# Designing a minibinder against an Acetobacter deaminase

The target is 2-iminobutanoate/2-iminopropanoate deaminase from Acetobacter. Its binding site spans helices and loops, mixing charged side chains with hydrophobic patches. All structures and binding effects described here were computed, and none was measured in a laboratory.

Target sequence: MAHTRLRPFNTKDTYPEQELDNDLCQAVITQNTIYLRGQVPQDLDTRENVGVGDPAAQAEKVMDNIELLLSEADAKLTDICKVTVYLTDIRYREATYRVLGRRMKGVFPVFTGLVVVALARPEWLIEVDVIAERE

Starting 79-residue binder: MTEEELVDLANYYYENYPEIFEYYDFDKENYSEDDYYQAAALIVLKVAVKNGDEELMEEAEDAFYEYGGKNIEVVKKYV

The two are predicted to dock like this:
């Protein structure tokens, strides 16, 4: 069975300043497993960066993106199995985790958080990977 | 308002309302110039919304657009 790919794009079109030519998408669905592209605090339709300087606002936007993509894959936040959080500074951890914890209350995902040197854009303070299983 | 007035006001709020801005990153060195001024505009907007200050809200939203912001309606949902 061919995998379903949600919101495909090429980086030369979406992020021309990067001067890269990569074919990506926001989600891949196998039979019932959903792999989300690491979500950043950028609106999926308008590409507006949200919450510049504000990790809590960025976390809210990231969770809205995750919820939207899961809904497009016929899934819900309760279907999330694994979450990996990338922060560019440990100072953002509490604000980020309070948002994620509230949004995923009762979900009990497997959860990893890391501080990394950088993300793809400096204005993105956080990025979140999600793997979900629907049905 | 001018760039200087915007940044001065944003710094004032950032420094004097830690319960609101405790976890914010408002370090000029971490951003492009436009993103820094956008962050300043959003700090001012957050306080303006909290206080119901409609004139200051309009000024902050105008500043957001002046420094390359494109859609305040998307952004302010998260202010």
């Amino acid at each position: 069975m061919a995998h379903t790919r949600l919101r495909p794009f090429n980086t030369k079109d979406t992020y021309p300043e990067q001067e890269l030519d990569n074919d990506l998408c926001q989600a891949v669905i196998t039979q019932n497993t959903i792999y989300l592209r690491g979500q950043v605090p950028q609106d999926l339709d308008t590409r507006e960066n949200v919450g510049v300087g504000d990790p809590a606002a960025q976390a809210e936007k990231v969770m809205d993106n995750i919820e939207l993509l899961l809904s497009e894959a016929d899934a819900k936040l309760t279907d999330i199995c694994k979450v990996t959080v990338y922060l560019t500074d440990i100072r953002y951890r509490e604000a980020t985790y309070r948002v994620l914890g509230r949004r995923m209350k009762g979900v009990f995902p497997v959860f990893t958080g890391l501080v990394v040197v950088a993300l793809a854009r400096p204005e993105w303070l956080i990025e979140v990977d999600v793997i979900a299983e629907r049905e | 308002m001018t760039e200087e007035e915007l940044v001065d006001l944003a710094n004032y709020y950032y420094e004097n309302y830690p319960e609101i801005f405790e976890y914010y990153d408002f370090d000029k060195e971490n951003y492009s110039e436009d993103d820094y001024y956008q962050a300043a505009a959003l700090i001012v907007l957050k306080v303006a919304v909290k206080n119901g200050d409609e004139e200051l809200m309009e000024e902050a939203e105008d500043a957001f657009y002046e420094y390359g912001g494109k859609n305040i309606e998307v952004v302010k949902k998260y202010v």

Initially, the binder's Tyr23–Asp25 loop lay against target Gly53, Asp54, Tyr92, Glu94 and Ala95. Binder helix 2 approached target Val52 and Glu123, while helix 4 and its preceding loop reached target Asp43, Glu48, Val50 and the Glu60–Asp64 stretch.

Each round mutated the parent, meaning the best binder so far.

## Round 1: Tyr24→Lys + Lys70→Arg

Predicted affinity decreased. Binder Tyr24 had rested on target Gly53 and hydrogen-bonded to Asp54, while the Lys70 backbone bonded to target Glu48. The variant could not be placed reliably, leaving its contacts unknown. Lysine may have been a poor substitute for a flat ring, despite the nearby acid.

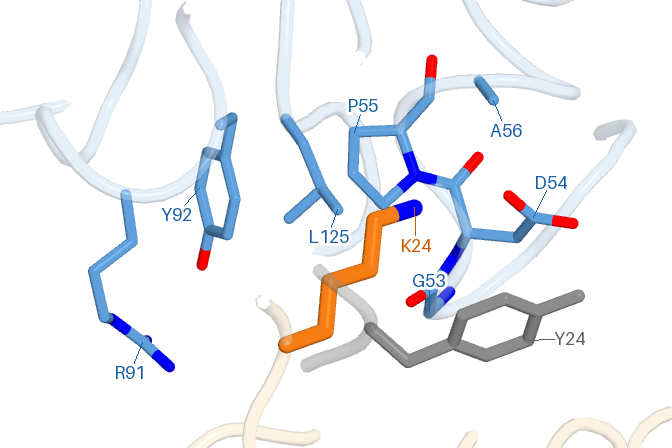
Tyr24→Lys overlaid on the parent's pose near target Gly53 and Asp54, with the old side chain gray, the new one orange and target residues blue. Each close-up shows one of several predicted models, with close polar atoms joined by dashes; only those that persist from model to model count as bonds in the text.

## Round 2: Lys70→Glu + Val74→Lys

This pair was predicted to bind worse than the starting design, and its position was uncertain. Binder Val74 had packed against target Asp43. Lysine could in principle pair with that acid, but glutamate at 70 brought a potentially repulsive charge near target Glu48.

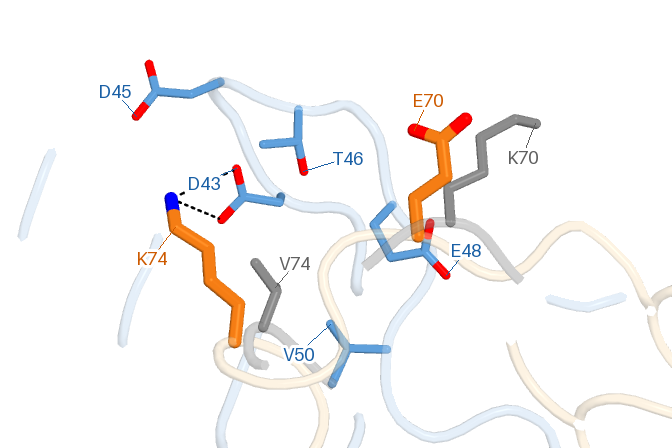
Val74→Lys and Lys70→Glu near target Asp43, Thr46 and Glu48.

## Round 3: Lys70→Arg + Val74→Lys

These mutations were predicted to be damaging, again without a dependable binding mode. Position 70 stayed positive this time, so charge reversal could not explain both losses. Compact valine may fit against target Asp43 better than lysine, although arginine could also have contributed.

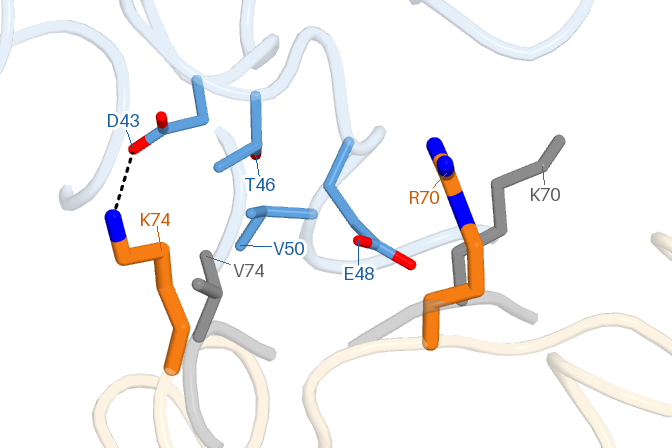
Val74→Lys and Lys70→Arg near target Asp43, Glu48 and Val50.

## Round 4: Asp35→Thr + Lys70→Arg

The variant was predicted to bind worse. Binder Asp35 had sat near the like-charged target Glu123, so neutral threonine might have relieved repulsion. With no trustworthy placement, the contacts offered no explanation. Arg70 had recurred in several losses, but never alone.

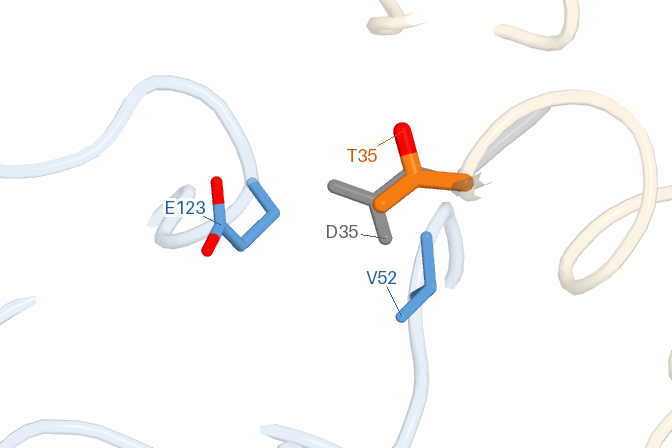
Asp35→Thr overlaid on the parent's pose near target Val52 and Glu123.

## Round 5: Ala39→Tyr + Lys70→Tyr

Predicted affinity decreased sharply, and the complex was poorly defined. Binder Ala39 had tucked against target Val52, where a large ring may not fit. The second tyrosine also removed a positive charge near target Glu48.

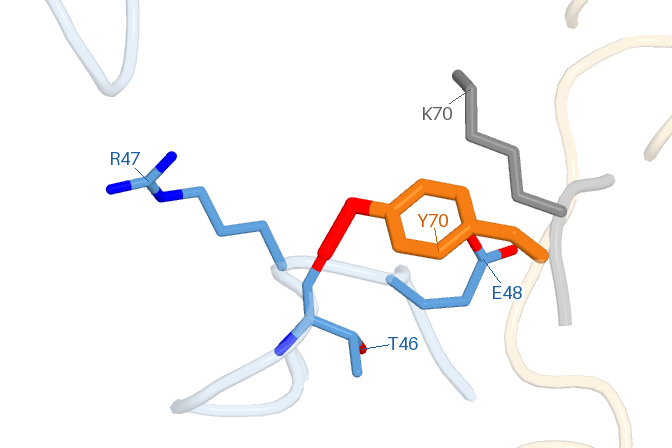
Lys70→Tyr beside target Thr46, Arg47 and Glu48.

## Round 6: Lys70→Asp + Tyr78→Glu

This combination was predicted to be highly damaging, so the starting design remained the parent. Binder Tyr78 had packed against target Val50, Glu60, Lys61 and Asp64, hydrogen-bonding to the last. No reliable arrangement emerged, plausibly because the ring was lost and both new acids faced acidic surroundings.

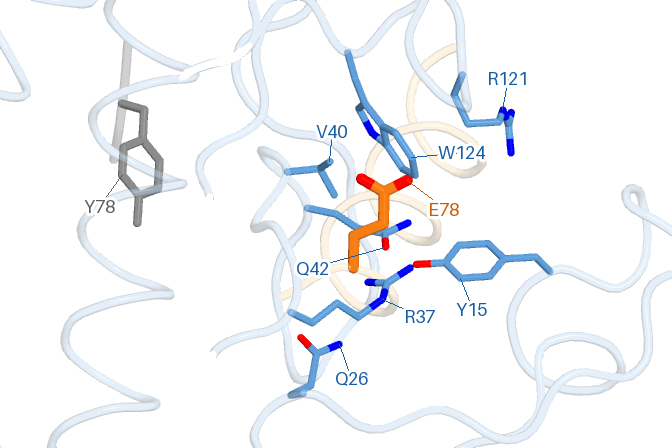
Tyr78→Glu overlaid on the parent's pose, with target Tyr15, Arg37, Arg121 and Trp124 among the residues drawn.

## Round 7: Tyr24→Trp + Asp25→Ala

Predicted affinity increased, and this variant became the parent. Binder Trp24 still covered target Gly53 and Asp54, but traded the hydrogen bond to Asp54 for a backbone bond to Arg91. Ala25 kept the backbone bond to target Gly53 and the packing on Tyr92, lost the hydrogen bond to Tyr92, and touched Leu125.

Elsewhere, binder Lys28 reached target Leu125, binder Leu42 met target Gly51, and binder Tyr31 left target Val52 and gained Pro122. The broader ring may have seated the loop better, though neither mutation was isolated.

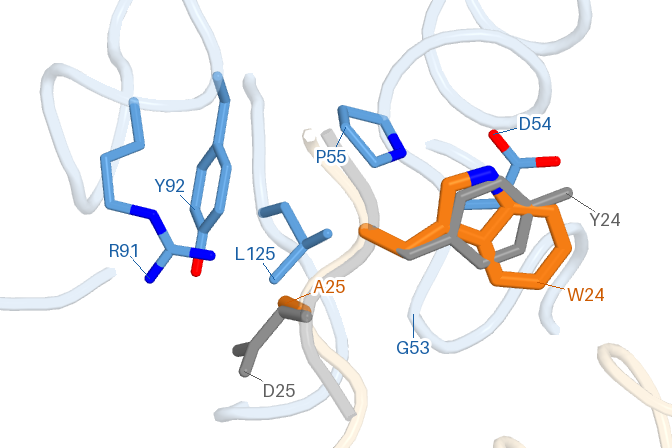
Asp25→Ala and Tyr24→Trp near target Gly53, Asp54, Arg91, Tyr92 and Leu125.

## Round 8: Trp24→Phe + Asn30→Asp

The pair was predicted to bind much worse than the new parent, with no well-supported orientation. Phenylalanine offers less surface than tryptophan and no side-chain hydrogen-bond donor, which may matter beside target Gly53 and Asp54. Binder Asn30 had touched target Pro122, and its replacement's effect could not be separated.

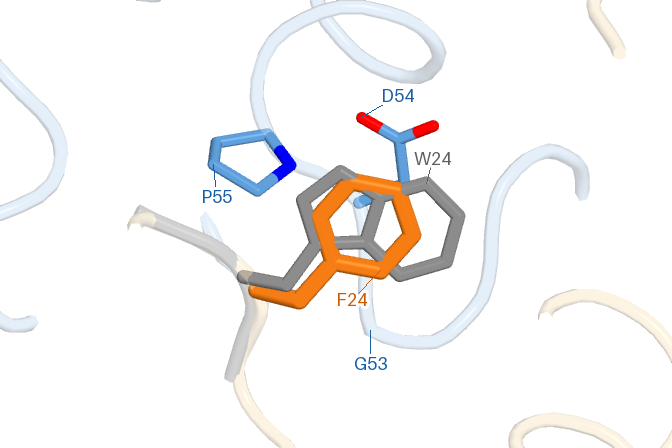
Trp24→Phe beside target Gly53, Asp54 and Pro55.

## Round 9: Trp24→Ala + Val75→Phe

A large decrease in predicted affinity followed. Alanine removed the ring covering target Gly53 and Asp54, while phenylalanine added bulk where binder Val75 had met target Glu48. A gap or crowding could explain the loss, but the modelled complex was too uncertain to tell.

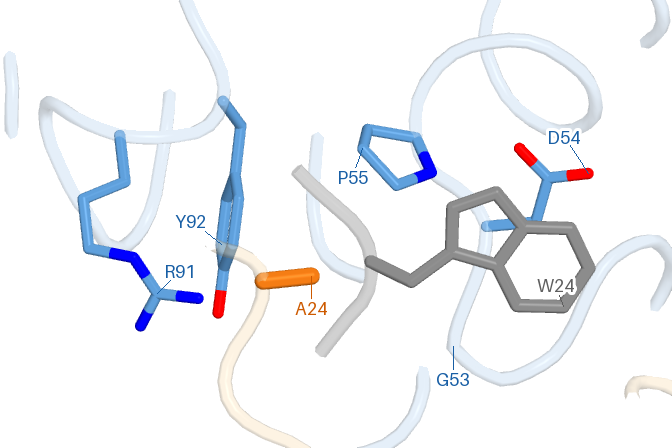
Trp24→Ala overlaid on the parent's pose near target Gly53, Asp54 and Arg91.

## Round 10: Ala25→Trp + Val75→Ile

These changes were predicted to be severely damaging, leaving the binder's placement unresolved. Binder Ala25 had nestled against target Tyr92 and Leu125, its backbone bonded to Gly53. Tryptophan may have overfilled that space, although even the modest enlargement at 75 could have contributed.

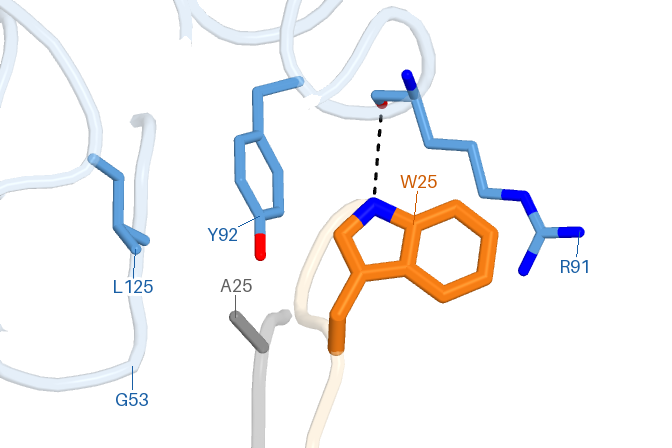
Ala25→Trp among target Gly53, Arg91, Tyr92 and Leu125.

## Round 11: Val74→Ala + Tyr78→Ala

The double alanine variant was predicted to bind far worse and had no credible docking position. Binder Val74 had contacted target Asp43 and Glu48, and Tyr78 had stretched from target Val50 to Asp64. Trimming both probably stripped away much of helix 4's packing, along with its hydrogen bond to Asp64.

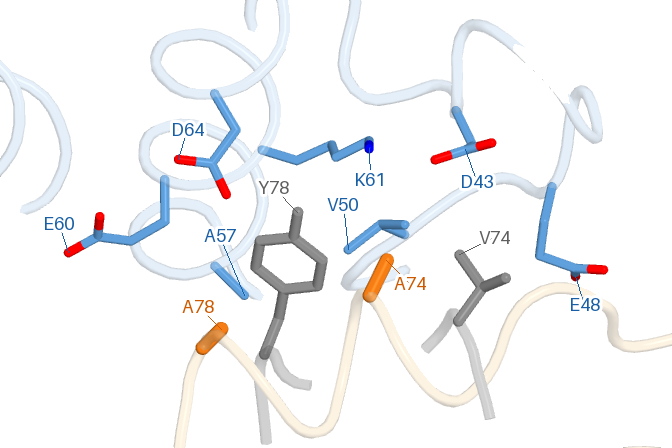
Tyr78→Ala and Val74→Ala overlaid on the parent's pose near target Asp43, Glu48, Val50 and Asp64.

## Round 12: Ala25→Asp + Asn30→Asp

This pair was predicted to be strongly advantageous and became the parent. The restored binder Asp25 kept the backbone bond to target Gly53 and gave up Leu125. It regained the hydrogen bond to target Tyr92 and formed a salt bridge with Arg91, which the starting design had lacked.

Binder Asp30 touched target Pro122 as asparagine had, while binder Lys28 gained a hydrogen bond to that proline's backbone and Tyr31 packed against target Glu123. The salt bridge is an attractive explanation, but Asp30 may have helped organize the loop.

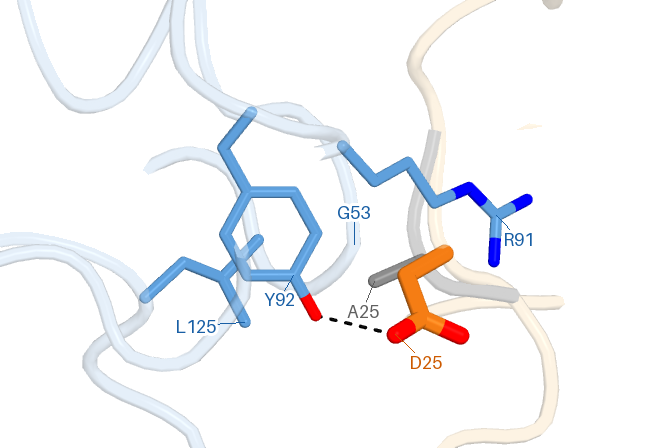
Ala25→Asp among target Gly53, Arg91, Tyr92 and Leu125.

## Round 13: Asp25→Leu + Gln38→Leu

Relative to the updated parent, predicted affinity decreased steeply. Binder Leu25 retained the backbone bond to target Gly53 and the packing on Tyr92, but lost the salt bridge and the side-chain hydrogen bond. Gln38 had only grazed target Val52, and Leu38 made no consistent contact.

Binder Tyr31 regained target Val52, but Lys28 and Asp30 let go of the Pro122–Leu125 region. This suggests that the polar contacts at 25 help position the neighbouring loop.

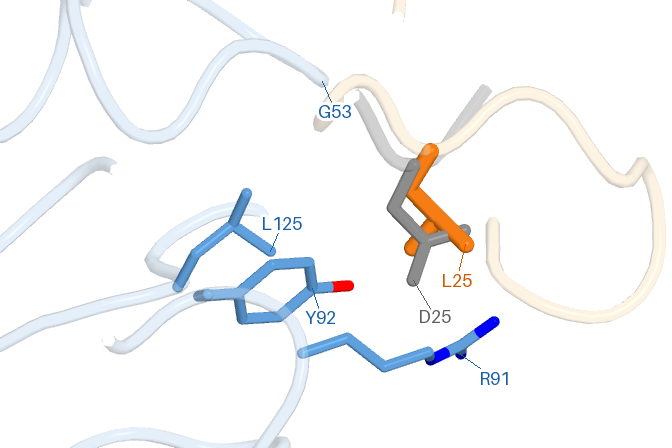
Asp25→Leu near target Gly53, Arg91 and Tyr92.

## Round 14: Tyr31→Arg + Asp35→Asn

The variant was predicted to bind much worse. Both mutations appeared to suit the negative charge of target Glu123, yet no convincing complex formed in the model. Binder Tyr31 had packed against target Pro122 and Glu123, and Asp35 against Glu123, so shape may matter more than charge here.

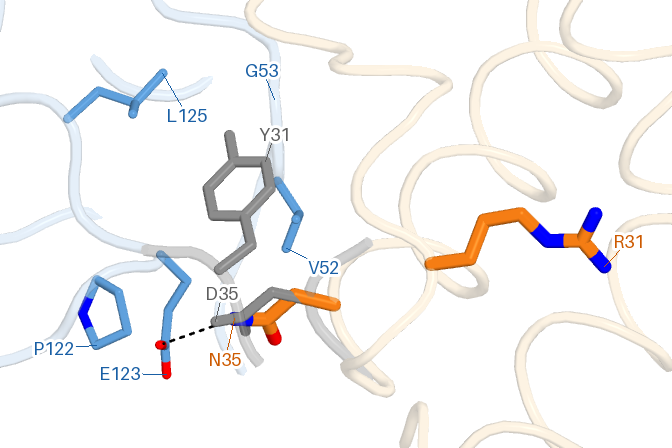
Asp35→Asn and Tyr31→Arg near target Val52, Pro122 and Glu123.

## Round 15: Tyr23→His + Asp30→Leu

Together, these mutations were predicted to be very damaging. Binder Tyr23 had hydrogen-bonded to target Glu94 and packed against it and Ala95, whereas the shorter histidine reached only Ala95. Leu30 merely brushed target Tyr92 and Pro122. Binder Lys28 lost its hold on target Pro122 and Leu125, and Asp25 no longer packed against target Arg91, suggesting that the whole loop had loosened.

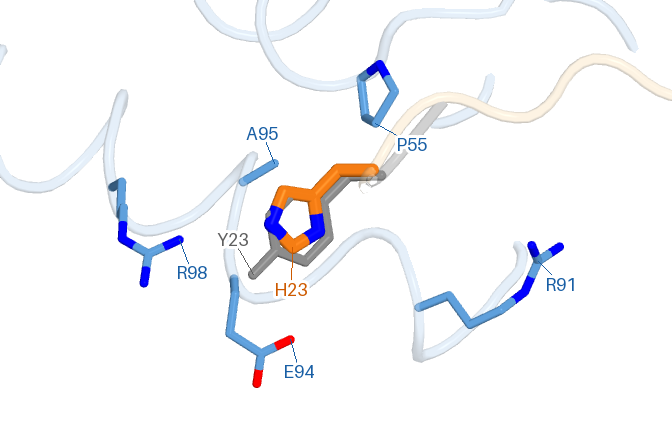
Tyr23→His near target Arg91, Glu94 and Ala95.

## Round 16: Trp24→Tyr + Leu42→Thr

Predicted affinity decreased greatly, and the new contacts could not be established. In the parent, binder Trp24 hydrogen-bonded to target Asp54, and Leu42 covered target Gly51 and Val52. Tyrosine had made a similar bond in the starting design, so lost leucine packing may have contributed, alongside the smaller ring.

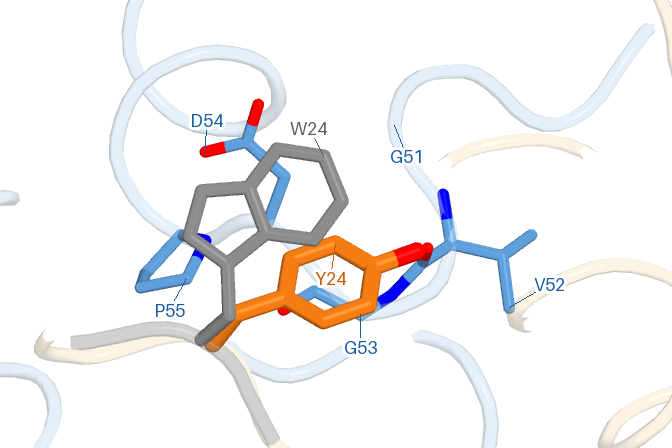
Trp24→Tyr overlaid on the parent's pose near target Gly53, Asp54 and Pro55.

## The final design

The best design came from round 12. It differed from the start only by Tyr24→Trp + Asn30→Asp, yet was predicted to bind far better, with a confidently modelled interface.

Final sequence: MTEEELVDLANYYYENYPEIFEYWDFDKEDYSEDDYYQAAALIVLKVAVKNGDEELMEEAEDAFYEYGGKNIEVVKKYV

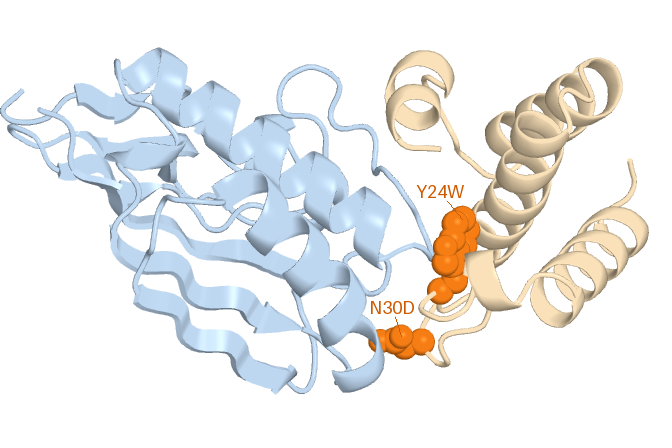
The final complex, with the target pale blue, the binder pale orange and side chains that differ from the start as orange spheres.

## What this target wants from a binder

Because mutations came in pairs, individual preferences remain inferences. The predictions favor a loop with Tyr23 reaching target Glu94, a broad Trp24 ring over target Gly53 and Asp54, and Asp25 engaging target Arg91 and Tyr92. Binder Lys28, Asp30 and aromatic Tyr31 extend the interface around target Pro122.

They also favor a small residue at binder position 39 and leucine at 42 against target Val52. In helix 4, compact valines at 74 and 75 suit the target's Asp43–Glu48 loop, while Tyr78 provides packing and a hydrogen bond to target Asp64. Lys70 is best retained, since every variant replacing it was predicted to bind worse.

The predictions argue against shrinking the aromatic residues, putting bulky hydrophobic side chains at 25 or 39, and sacrificing packing merely to complement the target's negative charges.